# A helical minibinder against an Acinetobacter restriction endonuclease

The surface this binder covers is a patch of strands, helices and loops on an Acinetobacter restriction endonuclease, where aromatic and aliphatic side chains lie among polar ones. The target sequence may be a single domain of the enzyme. All structures and binding effects described here are computed, and none is measured.

Target sequence: MNEVYECTDLEDRITLLKNIDNVDTDNYLVDEQKDYHEYESIVSNMFEILGWDTLITPKSGDQGADIIIEKYNMKFVVQCKLYSQPVGNKAVQEVIAAKGFYEAFGAIVVTNNDYTKSARQLAESHSVILLHDSQIFEWNNIFDES

Starting binder, 90 residues: QEESEEEEEDRRQREEILKRLRRILKEVRELIEMSPEPPEELKDLALFVLGQLANFLQASVPTLRAKADEAEEKLEEFKALVAEEQARRQ

This is the structural model for those sequences.
Amino acid sequence: MNEVYECTDLEDRITLLKNIDNVDTDNYLVDEQKDYHEYESIVSNMFEILGWDTLITPKSGDQGADIIIEKYNMKFVVQCKLYSQPVGNKAVQEVIAAKGFYEAFGAIVVTNNDYTKSARQLAESHSVILLHDSQIFEWNNIFDES
Amino acid sequence: QEESEEEEEDRRQREEILKRLRRILKEVRELIEMSPEPPEELKDLALFVLGQLANFLQASVPTLRAKADEAEEKLEEFKALVAEEQARRQ
Repeated sequence: MNEVYECTDLEDRITLLKNIDNVDTDNYLVDEQKDYHEYESIVSNMFEILGWDTLITPKSGDQGADIIIEKYNMKFVVQCKLYSQPVGNKAVQEVIAAKGFYEAFGAIVVTNNDYTKSARQLAESHSVILLHDSQIFEWNNIFDES
Repeated sequence: QEESEEEEEDRRQREEILKRLRRILKEVRELIEMSPEPPEELKDLALFVLGQLANFLQASVPTLRAKADEAEEKLEEFKALVAEEQARRQ
């Protein structure tokens, strides 16, 4: 069983939206983009509530960042991954490239799931911060109190 | 008494390590804000501490302590480099 543990309110909302929307969604691309946009908006909203300046990036072009956040003159690129499986190396590689493109201070991946061991190793070697979406508030509180 | 002595000891140790990491991050952030172009070593240290804070709930106390020790060593090395640079300018 590789499914995440029982979800936060955020993940429960996302799951409910998918289940309640009894619309025939055989148009796979539309549903994925809708769920993805909702998740990154929710994550962006979490950072905004916490006092970060936030910008959801344009979806044209593959630059590897969904959100740019900034606080205390520290800009981070953020990649959001709404997956049913642990996040692998590809997400880390994408956000490293985005950090370079946006000339950011650092890079963050946020997911509703876990990270593979290899993803954690790659992130550590490149100073990429890996978060579960339930950790955002606690992580920020430590950051603010510093 | 709601928690065992072992649970209280673990919580106390984690709180101590968290205070160390917060102090280190505060010092690094202040140095970054004072610098018009912060050096890469200082940015790398900030990211290292922020990464350990993200892993704080999942890692064992010995692992967190080792990482906090590493962060403290890096901070001291940076302070020594800054002191040498300031002395050289005099």

Binder helices 1 and 2 make most of the initial contacts. Each trial alters the working design, meaning the best one so far.

## The hydrophobic patch and its rim

Trial 1 changes binder leucine 50 to phenylalanine. Leu50, in helix 2, rests against the target's Ile129, Trp139 and Phe143, with a backbone hydrogen bond to Trp139. The change is predicted to destabilize the complex greatly. No reliable pose emerges, perhaps because the rigid ring does not fit.

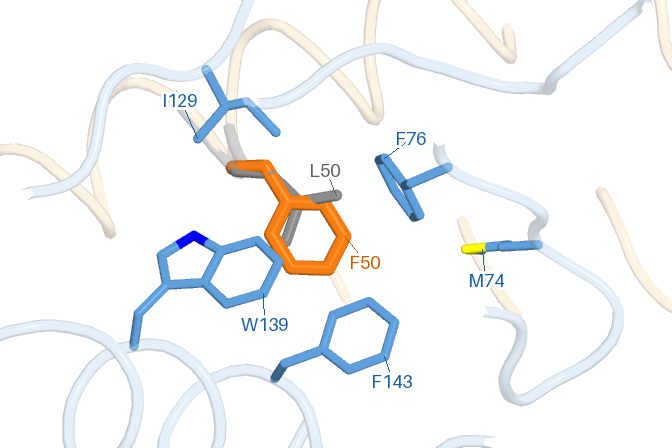
Leucine 50 to phenylalanine, overlaid on the earlier pose near Ile129, Trp139 and Phe143, with the old side chain gray, the new one orange and target residues blue. Here and below, any dashes link polar atoms that lie close in one sampled model; the text counts only contacts that most of the models share.

Trial 2 changes arginine 22 to valine in binder helix 1. The arginine touches the target's Ile142 and forms a salt bridge with Glu145. The prediction is a less stable complex. Val22 reaches only target Ser146, which also gains a hydrogen bond from binder Arg29. Valine probably lacks the length and charge this site favors.

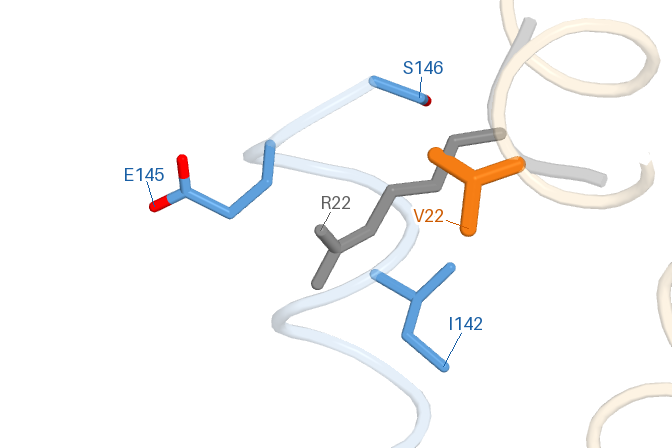
Arginine 22 to valine, with target Ile142, Glu145 and Ser146.

Trial 3 changes binder leucine 50 to isoleucine, amid the target's Ile129, Trp139 and Phe143. This is predicted to destabilize the complex. Ile50 keeps all three neighbors but loses the backbone hydrogen bond, and binder Leu47 leaves target Gly106. Branching nearer the backbone may seat the helix less well.

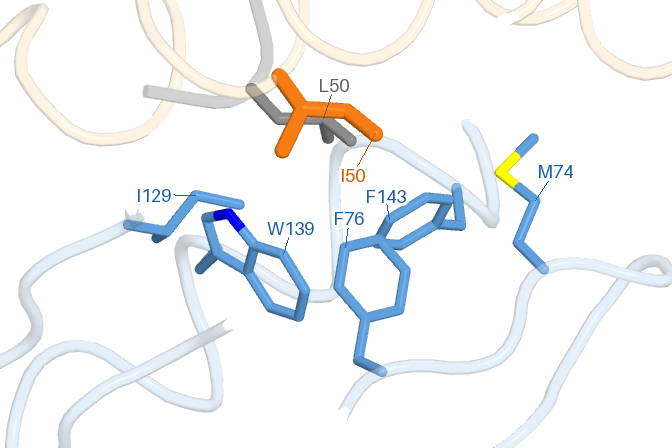
Leucine 50 to isoleucine, with target Ile129, Trp139 and Phe143.

## The surface around target Phe105

Trial 4 changes both leucine 18 and leucine 47 to isoleucine in the binder. Leu18 touches the target's Ile142, while Leu47 meets Phe76, Phe105, Gly106 and Ser127. Together they are predicted to destabilize the complex. The pose is uncertain, and neither change can be blamed alone.

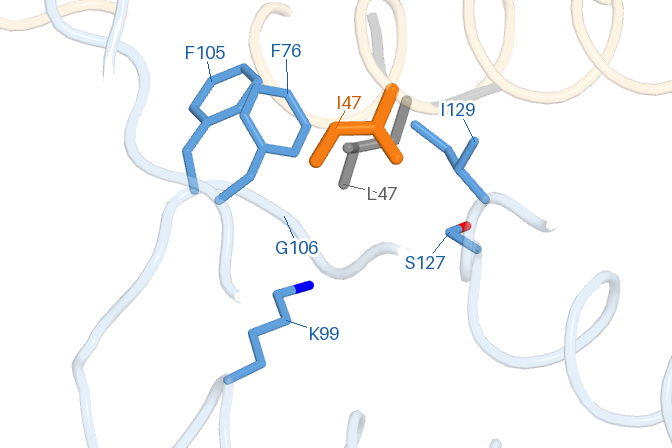
Leucine 47 to isoleucine, with target Phe76, Phe105, Gly106 and Ser127.

Trial 5 changes binder leucine 47 to alanine, replacing the side chain that covers those four target residues. A large destabilization is predicted. There is no dependable pose, but a methyl group plausibly gives up the packing and supplies nothing in return.

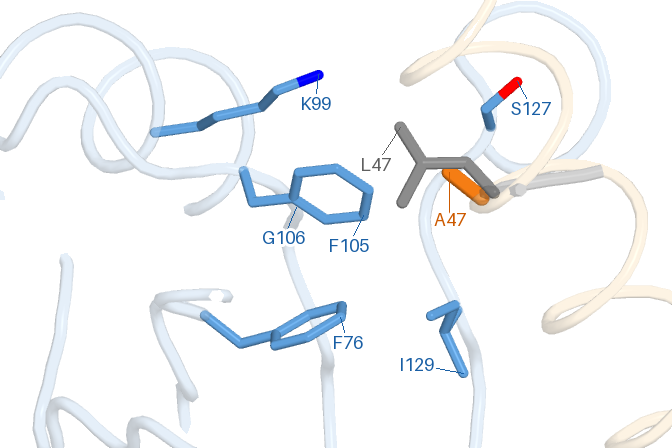
Leucine 47 to alanine, with target Phe76, Phe105 and Ser127.

Trial 6 changes binder leucine 47 to asparagine, against the same target surface. The change is predicted to stabilize the complex greatly, and it enters the working design. Asn47 still touches the target's Phe105 and Ser127 and now hydrogen bonds to the Phe105 backbone. Even beside aromatic rings, a backbone offers polar partners, which may explain why an amide succeeds where alanine does not.

Other contacts shift too. Binder Asp44 gains a backbone hydrogen bond to target Ser127, and binder Phe48 and Glu70 approach target Glu124, the latter bringing like charges together. Binder Arg29 and Gln58 lose target Tyr72 and Arg120, respectively.

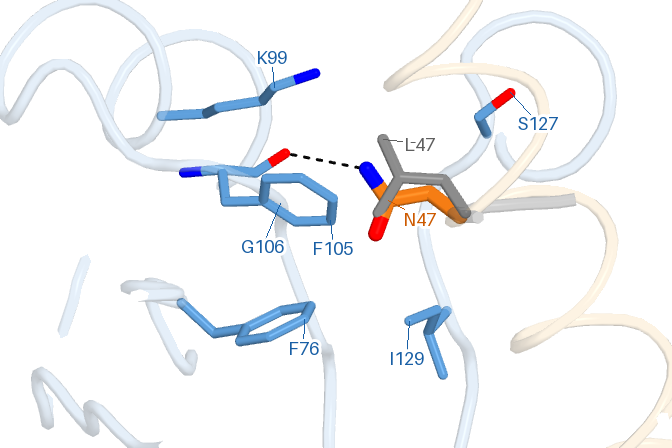
Leucine 47 to asparagine, with target Phe105, Gly106 and Ser127.

Trial 7 changes binder asparagine 47 to proline, at the hydrogen bond to target Phe105. The modelled complex is strongly destabilized. No trustworthy pose results; proline cannot donate that bond and probably distorts helix 2.

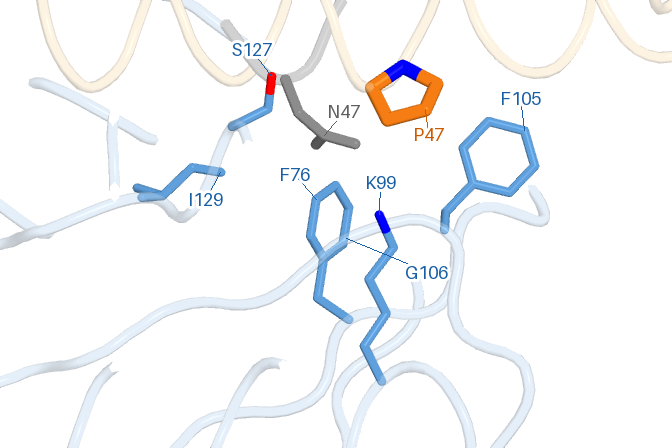
Asparagine 47 to proline, with target Phe105 and Ser127.

## Beside target Gln135

Trial 8 changes binder alanine 54 to arginine. Ala54, further along helix 2, makes a backbone hydrogen bond to the target's Gln135. Arginine is predicted to destabilize the complex severely. The binder cannot be placed with confidence, which suggests too little room for a long, charged side chain.

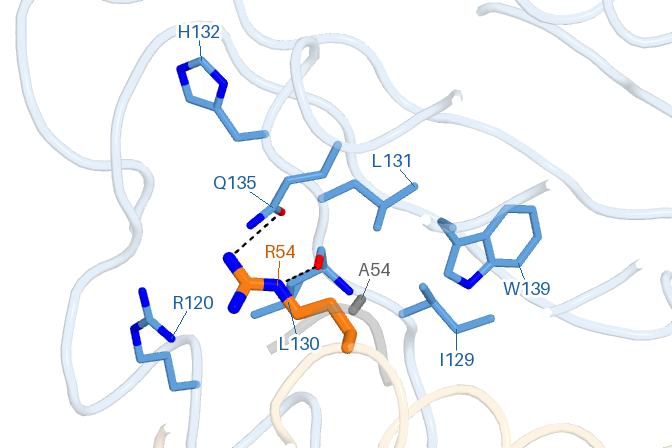
Alanine 54 to arginine, with target Leu131, Gln135 and Trp139.

Trial 9 changes binder alanine 54 to phenylalanine, again beside target Gln135. Predicted stability falls sharply. Phe54 touches the target's Leu131, Gln135, Glu138, Trp139 and Ile142, but the hydrogen bond disappears, and binder Arg22, Asn47 and Phe48 each lose a contact. The ring may prop the binder away, gaining local contact at the expense of overall fit.

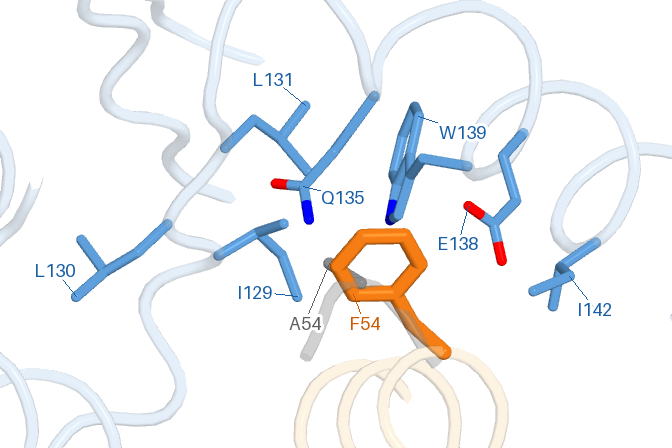
Alanine 54 to phenylalanine, with target Leu131, Gln135 and Trp139.

## Charged edges and neighboring packing

Trial 10 changes lysine 67 to tyrosine in binder helix 3. Lys67 lies against the target's Glu124 and forms a salt bridge with it. The change is predicted to destabilize the complex. Tyr67 finds no lasting partner, and binder Asp44 and Phe48 lose their contacts, although Arg29 regains target Tyr72. The missing positive charge is a likely cause.

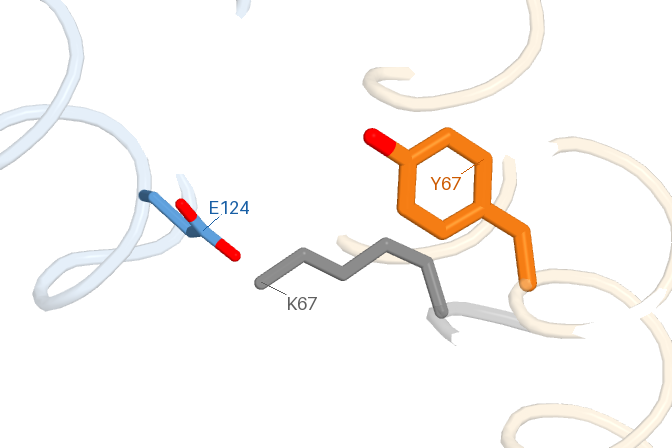
Lysine 67 to tyrosine, with target Glu124.

Trial 11 changes arginine 22 to alanine and glutamine 52 to methionine in the binder. Arg22 engages the target's Ile142 and Glu145, while Gln52 only grazes Glu124. The pair is predicted to destabilize the complex markedly. Neither new residue holds a contact. Losing arginine probably contributes, as in trial 2, but methionine's share is unknown.

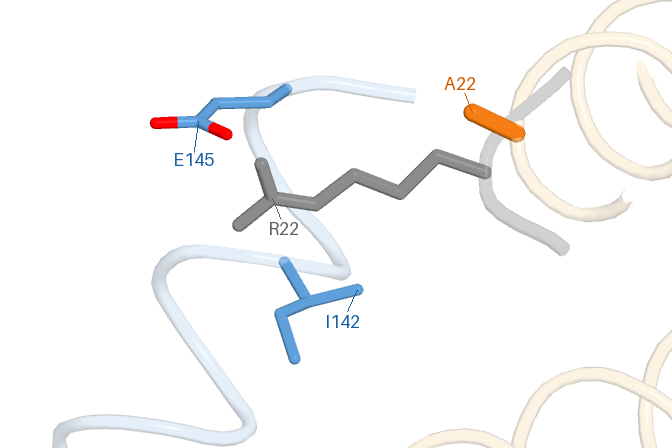
Arginine 22 to alanine, with target Ile142 and Glu145.

Trial 12 changes leucine 25 to isoleucine and lysine 67 to leucine in the binder. Leu25 touches the target's Ser146, and Lys67 pairs with Glu124. Destabilization is the predicted result. Ile25 meets target Phe143 instead, Leu67 has no persistent contact, and binder Asp44 and Phe48 again detach. The resemblance to trial 10 points toward the lysine, without isolating it.

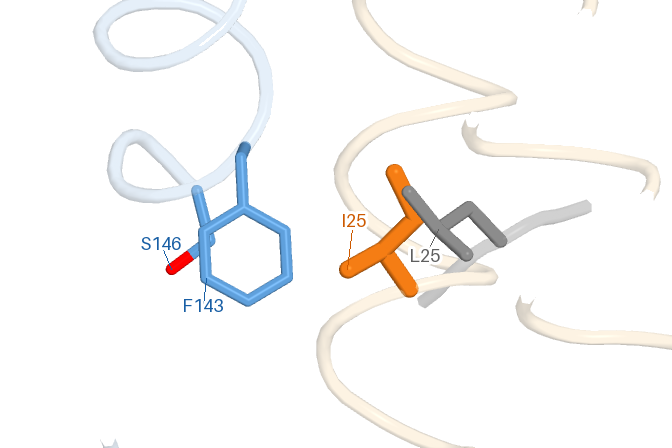
Leucine 25 to isoleucine, with target Phe143 and Ser146.

## Helix 2 along target Trp139

Trial 13 changes binder alanine 54 to valine, at the backbone hydrogen bond to target Gln135. Predicted stability is essentially unchanged, and the working design keeps alanine. Val54 preserves the bond and touches the target's Leu131, Gln135 and Trp139, while binder Leu50 trades Trp139 for Ile142. The site seems to tolerate modest bulk without rewarding it.

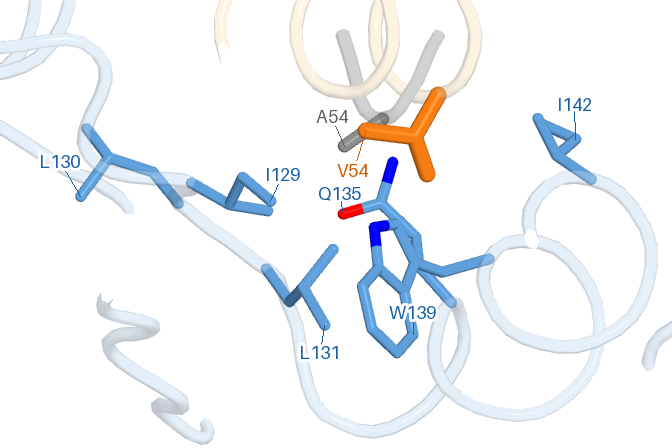
Alanine 54 to valine, with target Leu131, Gln135 and Trp139.

Trial 14 changes binder leucine 50 to isoleucine, now with Asn47 present. Leu50 still contacts the target's Ile129, Trp139 and Phe143. The change is predicted to destabilize the complex heavily. No credible pose is found, reinforcing the inference that shape matters here, since the two residues are isomers.

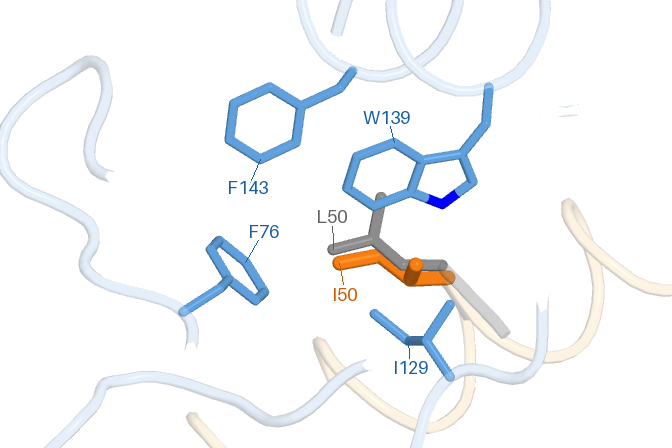
Leucine 50 to isoleucine, overlaid on the earlier pose near target Ile129, Trp139 and Phe143.

## The target helix bearing Glu138 and Ile142

Trial 15 changes leucine 57 to histidine in binder helix 2. Leu57 has no consistent contact with the target. Histidine is predicted to stabilize the complex and joins the working design. His57 hydrogen bonds to target Glu138, likely putting an idle position to use. Binder Gln52 also bonds to target Glu124, and the unfavorable approach of binder Glu70 disappears.

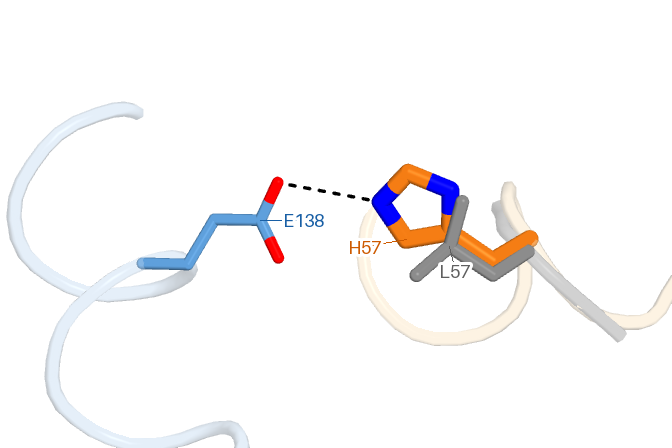
Leucine 57 to histidine, with target Glu138.

Trial 16 changes leucine 18 to phenylalanine and leucine 53 to alanine in the binder. Leu18 by now makes no regular contact, while Leu53 touches the target's Ile142. The pair is predicted to stabilize the complex, and both are carried forward. Phe18 lies against the target's Asn141 and Ile142, and Ala53 retains Ile142. Binder Arg22 gains the target's Asp144 and a hydrogen bond to the Asn141 backbone, though a salt bridge between binder Asp44 and target Lys99 is among the losses. The smaller residue may make room for the larger, but their effects cannot be separated.

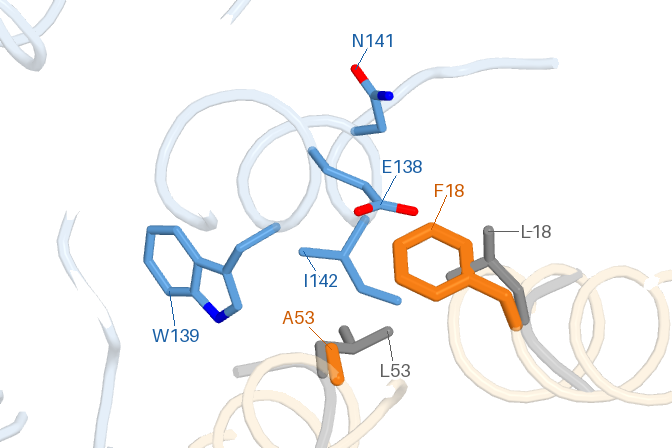
Leucine 18 to phenylalanine and leucine 53 to alanine, with the old binder overlaid on the new pose near target Asn141 and Ile142.

## The edge at target Tyr72

Trial 17 changes arginine 29 to glutamate in binder helix 1. Arg29 leans on the target's Tyr72 and Met74. The computed stability stays about level, so arginine remains. Glu29 keeps only Met74, and binder Leu50 gains target Ile142. Charge apparently matters little at this position.

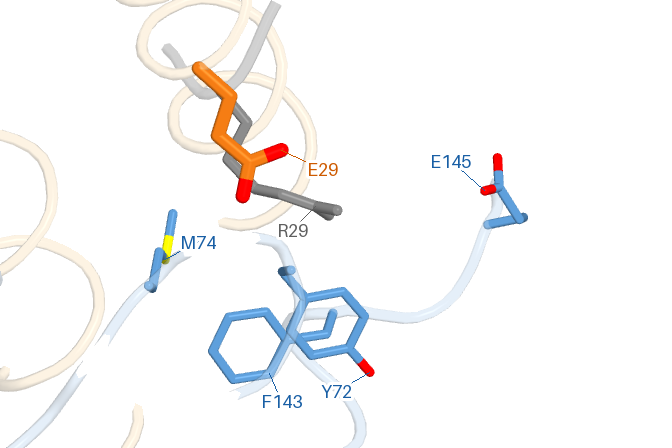
Arginine 29 to glutamate, with target Tyr72 and Met74.

## The whole interface

The best design comes from trial 16 and differs from the start by Phe18, Asn47, Ala53 and His57. Its modelled interface is confident, and its complex is predicted to be far more stable than the starting one.

Final binder: QEESEEEEEDRRQREEIFKRLRRILKEVRELIEMSPEPPEELKDLANFVLGQAANFHQASVPTLRAKADEAEEKLEEFKALVAEEQARRQ

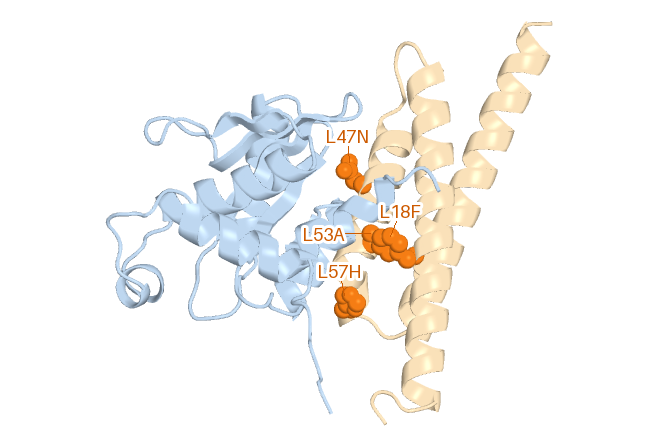
The final complex, with the target pale blue, the binder pale orange and side chains that differ from the start as orange spheres.

The predictions favor a closely fitted hydrophobic center with specific polar partners around it. In the center, binder position 50 suits leucine against the target's Ile129, Trp139 and Phe143, and position 54 should stay small. Phe18 and Ala53 are favored as a pair around target Ile142.

Around that center, the predictions favor asparagine at binder position 47 for the target's Phe105 backbone, histidine at 57 for Glu138, lysine at 67 for Glu124 and a long arginine at 22 near Asn141 and Ile142. They argue against isoleucine or phenylalanine at 50, bulky residues at 54, alanine or proline at 47, and short or uncharged replacements at 22 and 67.